The target was a pentapeptide repeat-containing protein from Chryseobacterium, possibly a single domain of it. Its site lay mostly across a run of strands, with loops at the edges, and mixed hydrophobic side chains with charged and polar ones.

The target sequence: MENRFNLYSAIREKSNYTAEDLPGFNETEFNNLVIRSLNLDDLISVKSRYSHVEFNGTSLYSAYFVQTSFQECIFQNVDFTKSNLNNTSFTLCSFISCSFASAEIMGAEITACSFRKCNFKDIIFCDNIIHDTQFEITDHSFSVINDNTEKNVVWLFDQKI

The starting binder, an antibody Fv: VH: EVKLVESGGDLVKPGGSLKLSCAASGFSFGFYWMSWVRQTPDKRLEWVATINFNSDDTYYPDSVKGRFTISRDNAKNTLYLQIDSLKSEDTAIYFCARLFVDSPMEYWGQGTSVTVSS VL: DIVMTQSPATLSVTPGDRVSLSCRASQTIDKRLHWYQQKSHESPRLLIKFVNHLESGIPSRFSGSGSGSDFTLSINSVEPEDVGVYYCQNNKDDQYTFGGGTKLEIK

The two are predicted to dock like this:
């Protein structure tokens, strides 16, 4: 099924969406969109492609993005709490003041990305392939971060003294 | 190919104002942070302003805060620096630079020269 | 503002020498320390980011070390083309402050 409606217009007409309200997000391409101040909790968007998309002040709480790719996307003040991002691909993406609390990121490919002031509390972040990426993490308590293959990766953990 | 071209440098009097421009090409301008850095006659580098991709955040050192205003027009792929109440210490070559988020300045323009003299 | 102090101000060397350039921050900046090179009549060029990560196309004779507030740029065998000024730069806490530079000269 191909969804060709204007996602920007459709989302702005509703402030709260459920998985049943948003059936056109699977196996779909989204290009050149700004998604601002929306509640997209429980969104299911699998095997999809996002290119040049900005998510700003948006909730993706418990969202499911398995096998979805993101290229040149910006996530600013986005809540990924309890989301599933397994087998995703991120290329040239930035995450600014995002929460990944209790999220799962396993088997992802992360290339040329920046995580600035992101919360990784209770995250499962394993078996990822990571290149040319920096992580600035404000909280990593109770996190499981291991078995990642890294090249040119910087980790900056907030160590308040 | 990433290109950054500064313009608008001039000879100006103290107390005056000047607006510098930086034309960007070869990349998706609206997805990058931008900075202005000046080089004074003694060859010191001094950062003067940074702006994020959508202008929600701007940053300045204390030395120029209140006199310098960074702005951008993503539709025109152009970065700006407004300099008010010009002082002799503002004499410098002004470079624009591209950053990926809060990374270091990975690409620099050739600079534009500002001279403040009475 | 975080102050970056570089030493020495000038370093005169012979090709093939191993050299070290010092950079000190006025407070801890973690790994947010970067190095730039500026050759005569050119714009600055990023050499090393986050202490020890070489930019693409930078010769492997350049390396960086340090943490917290004390950092070093090393060139393990200086070549004539390395003449120029080297600047360190911090970018912690939304500041982007440069050191005063170290001028590298060939005797």

Residues were numbered sequentially along each chain, and those marked heavy or light belong to the antibody. All structures and effects on binding were computed, never measured, and they may be mistaken. Each candidate was made from the best design so far, the reference, and compared with it.

We begin with heavy S28→D, for which predicted affinity fell sharply. The serine, in CDR-H1, had only grazed target H52 and E72. The candidate could not be placed reliably, so its contacts were unknown. An acid beside E72 may have been unwelcome, but that was only a guess.

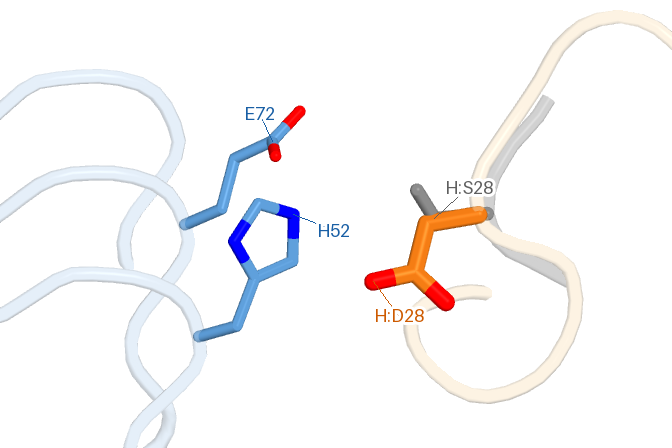
Heavy S28→D near target H52 and E72, with the old side chain gray, the new one orange and target residues blue. Each close-up shows one of several predicted models, with close polar atoms joined by dashes; the description keeps to bonds found in a majority of the models.

Heavy D102→S came together with light R32→Y, and predicted affinity dropped steeply. D102 in CDR-H3 had formed a salt bridge with target R116, and R32 in CDR-L1 another with target E136. Neither neutral replacement could keep such a pairing. No dependable binding geometry emerged, and the blame could not be divided.

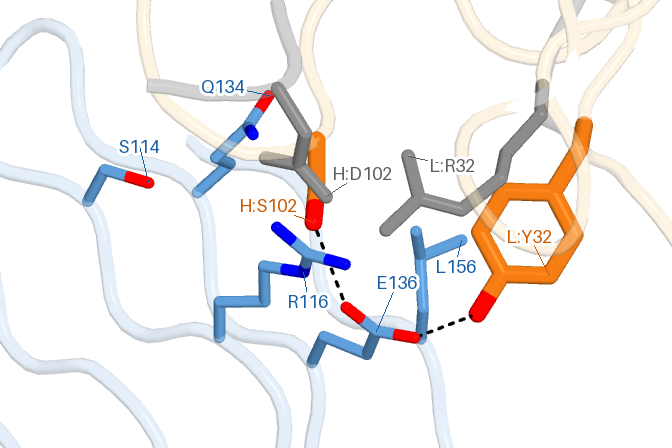
Heavy D102→S and light R32→Y with target S114, R116, Q134, E136 and L156.

With heavy F100→L, predicted affinity fell. This CDR-H3 phenylalanine had rested against target L92, C113 and S114. Leucine is also hydrophobic, but smaller and without a flat face, so it probably covered that patch less well, although its position remained uncertain.

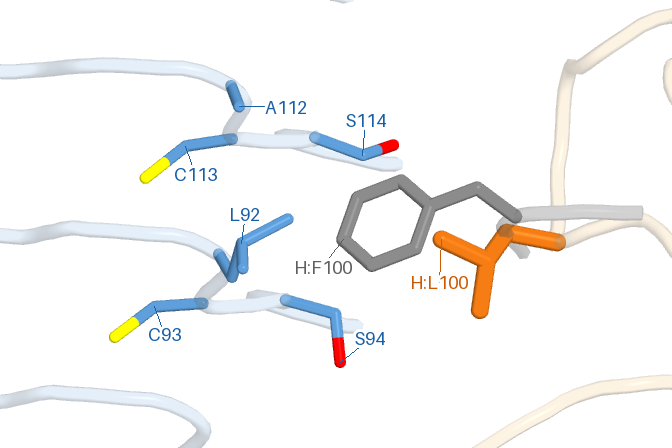
Heavy F100→L, laid onto the earlier pose, with target L92, C113 and S114.

Light K31→L and F50→E together brought a large fall in predicted affinity. K31 had lain against target L156, and F50, in CDR-L2, against Q134 and V154. The candidate found no settled placement. Putting a charge against a valine was a plausible cost, but either edit could have contributed.

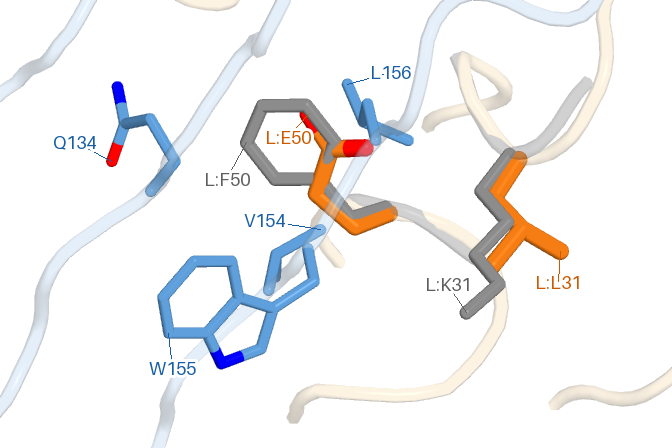
Light K31→L and F50→E, laid onto the earlier pose, with target Q134, V154 and L156.

Heavy S103→G was paired with light R32→Y, and predicted affinity came out far lower. S103 in CDR-H3 had merely brushed target Q134, while R32 had held E136 and leaned on L156. Tyrosine removed the charge, and glycine may have loosened the loop, but the model was too uncertain to show either effect.

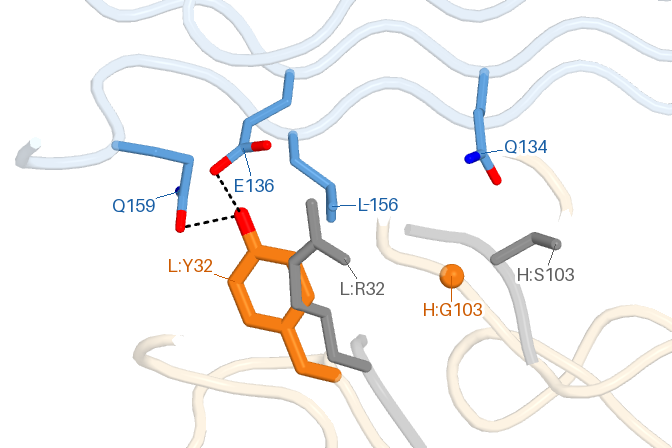
Heavy S103→G and light R32→Y with target Q134, E136 and L156.

Heavy F100→Y lowered predicted affinity greatly. The ring that had met target L92, C113 and S114 was still there, with only a hydroxyl added. Perhaps the patch offered that group neither room nor a partner, though there was no trustworthy complex in which to check.

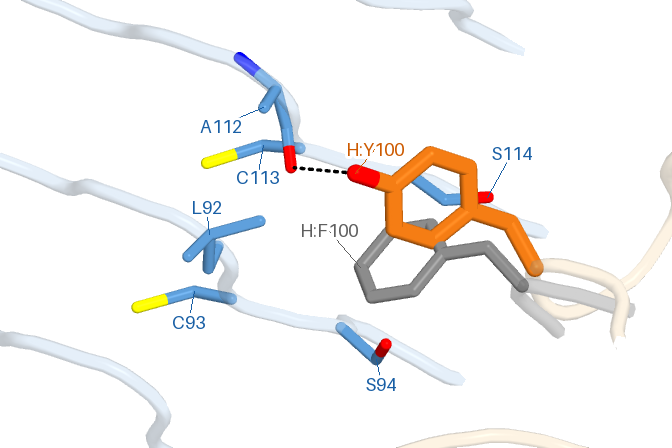
Heavy F100→Y with target L92, C93, C113 and S114.

Light R32→M, on its own, sent predicted affinity far down. Methionine kept a long chain that might have reached target L156, but it had no charge for E136. Although its placement was unresolved, the result suggested that this position needed more than hydrophobic contact.

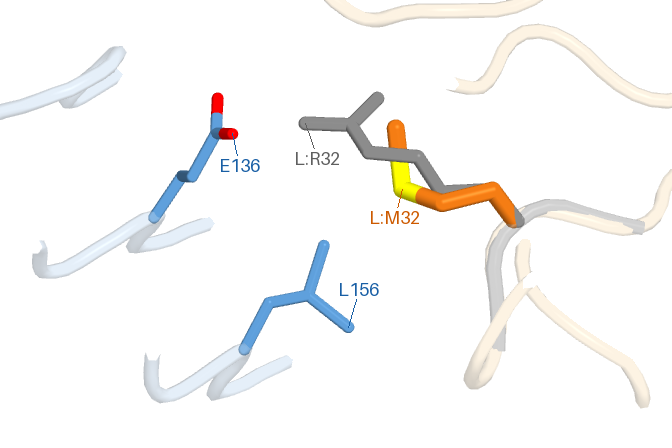
Light R32→M, laid onto the earlier pose, with target E136 and L156.

For heavy D102→G, predicted affinity fell a long way, and the binding geometry became unclear. The aspartate had sat near a like charge, target E136, as well as pairing with R116. Any relief from that repulsion was apparently outweighed by losing the salt bridge or making the loop more flexible.

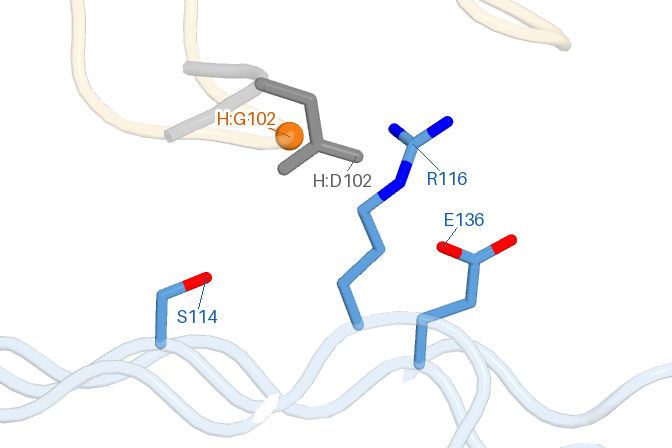
Heavy D102→G, laid onto the earlier pose, with target S114, R116 and E136.

Heavy N52→L raised predicted affinity greatly. The asparagine, in CDR-H2, had only skimmed target Q76, and the leucine made no lasting contact with the target. Elsewhere, light K31 gained a hydrogen bond to the backbone of target W155. The effect may have been indirect, through loop shape, since the local contacts did not explain it. This candidate became the reference.

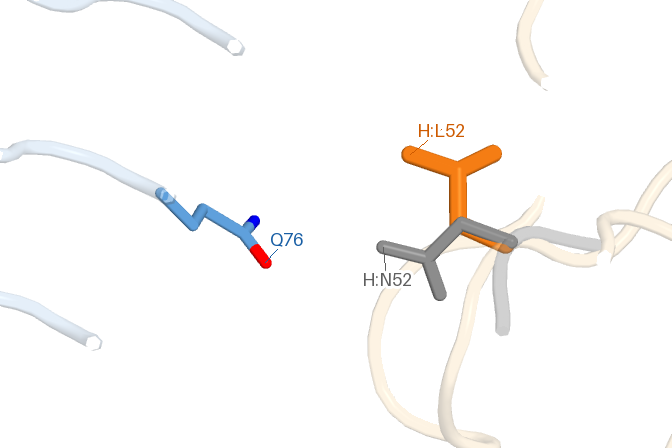
Heavy N52→L near target Q76.

With light H53→Q, predicted affinity rose. Both side chains at this CDR-L2 position lay against target N152, while light K31 lost its hydrogen bond to W155 and its contact with L156. A flexible amide may have suited the neighbouring asparagine, but the contacts gave no clear reason for the gain. The edit joined heavy L52 in the reference.

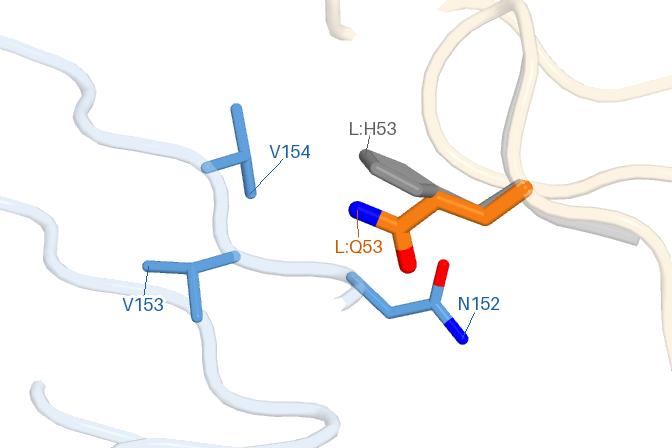
Light H53→Q with target N152, V153 and V154.

Heavy F31→I and W33→F, both in CDR-H1, together lifted predicted affinity. I31 kept the contacts with target E72 and I74 but gave up H52 and C73. Where W33 had pressed against target R116, F33 only grazed it and I96. Heavy F53 gained contact with target Q76, heavy V101 left target I96, and light D94 lost a salt bridge to target K117. Smaller side chains may have let the loops settle differently, but neither edit could be credited alone. Both were carried forward.

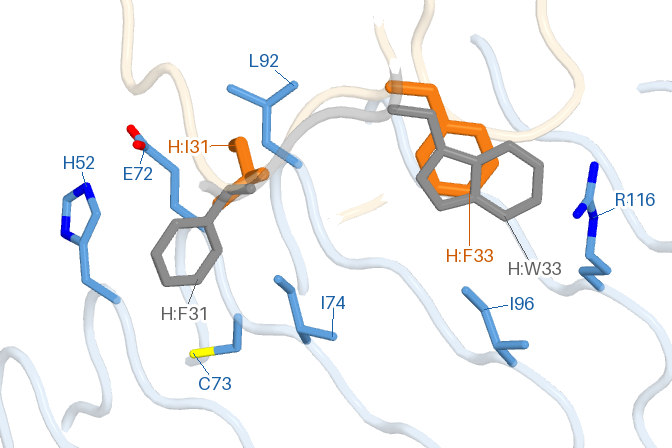
Heavy F31→I and W33→F with target H52, E72, I74, I96 and R116.

Heavy F100→I produced a steep fall in predicted affinity and left no reliable placement. In this reference, the ring had covered target L92, C93, C113 and S114. With leucine, tyrosine and isoleucine all faring worse, the patch seemed to favor phenylalanine's particular shape and nonpolar edge.

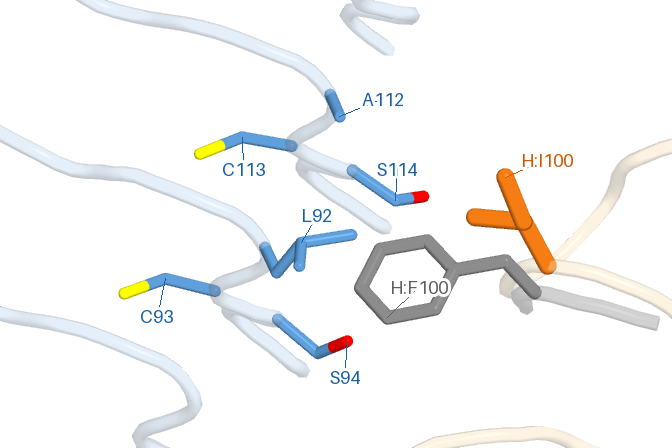
Heavy F100→I with target L92, C93, C113 and S114.

Heavy S28→E left predicted affinity about level. By now the serine was hydrogen-bonded to target H52 and E72. Glutamate lay against both instead, bringing its charge close to E72. Charge alone therefore could not explain the earlier aspartate result, and both the longer side chain and the changed reference may have mattered. The serine stayed.

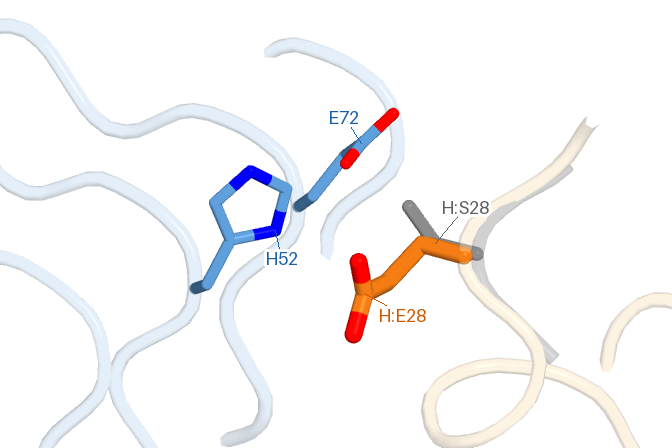
Heavy S28→E with target H52 and E72.

Predicted affinity also held steady for heavy S103→N. Serine had been hydrogen-bonded to target Q134, and so was asparagine. Either small polar side chain apparently served, and the reference was unchanged.

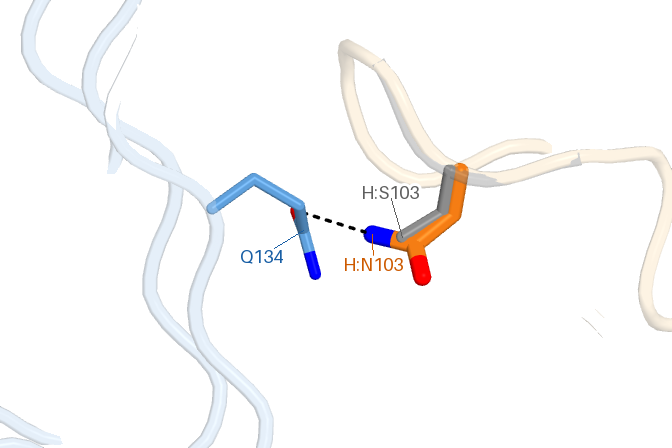
Heavy S103→N with target Q134.

Light R32→Y with light N52→S cut predicted affinity heavily. Tyrosine kept the contact with target L156 but lost the salt bridge to E136, while position 52 had no steady target contact before or after. New hydrogen bonds from the backbone of heavy V101 to target S114 and Q134 did not compensate. Given the methionine result, the missing charge was the likelier cause.

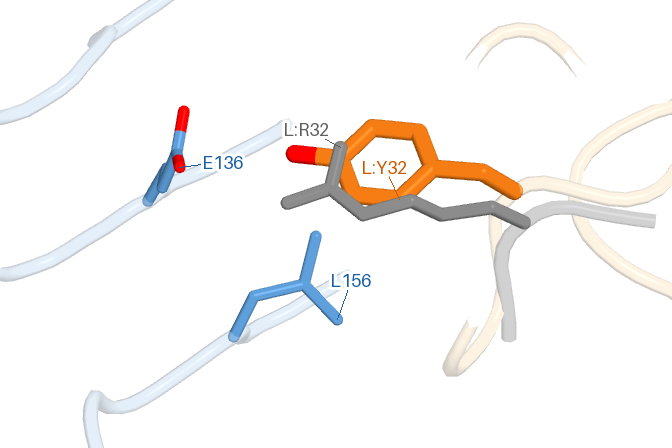
Light R32→Y with target E136 and L156.

Under light F50→I, predicted affinity declined. Isoleucine still met target V154 but no longer reached Q134. Its neighbours lost contacts too: light K31 with target V154, light R32 with L156, and light Q53 with N152. The broad ring probably helped seat this whole side of the light chain.

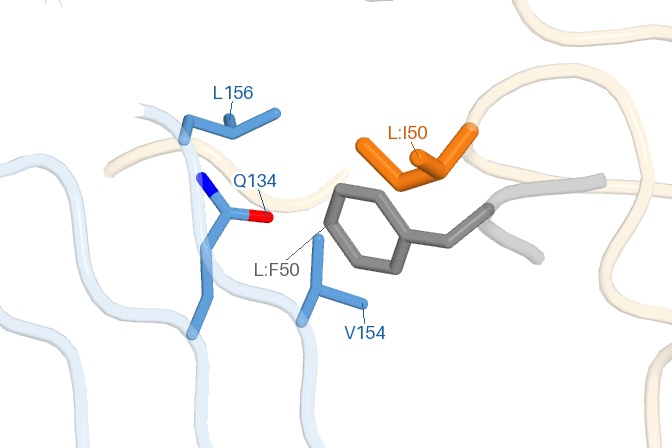
Light F50→I with target Q134, V154 and L156.

The best design overall thus carried heavy F31→I, W33→F and N52→L, plus light H53→Q. Its predicted affinity was far above that of the start, and its interface was modelled with confidence.

Its sequence: VH: EVKLVESGGDLVKPGGSLKLSCAASGFSFGIYFMSWVRQTPDKRLEWVATILFNSDDTYYPDSVKGRFTISRDNAKNTLYLQIDSLKSEDTAIYFCARLFVDSPMEYWGQGTSVTVSS VL: DIVMTQSPATLSVTPGDRVSLSCRASQTIDKRLHWYQQKSHESPRLLIKFVNQLESGIPSRFSGSGSGSDFTLSINSVEPEDVGVYYCQNNKDDQYTFGGGTKLEIK

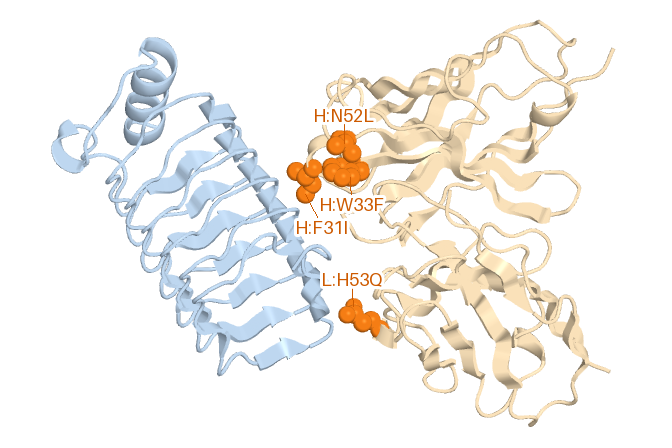
The final complex, with the target pale blue, the binder pale orange and side chains differing from the start as orange spheres.

So what did this target want? The predictions favored complementary charges: an acid at heavy 102 for target R116, which light D94 also engaged, and an arginine at light 32 for target E136. They favored phenylalanine at heavy 100, over target L92, C93, C113 and S114, and at light 50, across Q134 and V154. Heavy F53 and V101 supplied further hydrophobic contact, though neither was varied.

Around that core, the predictions preferred leucine at heavy 52, glutamine at light 53, and the smaller hydrophobic pair at heavy 31 and 33. Serine or asparagine at heavy 103 served target Q134 about equally. They argued against neutralizing light 32 or heavy 102, replacing either key ring with an aliphatic side chain, adding a hydroxyl at heavy 100, and, at least in the starting design, placing aspartate at heavy 28.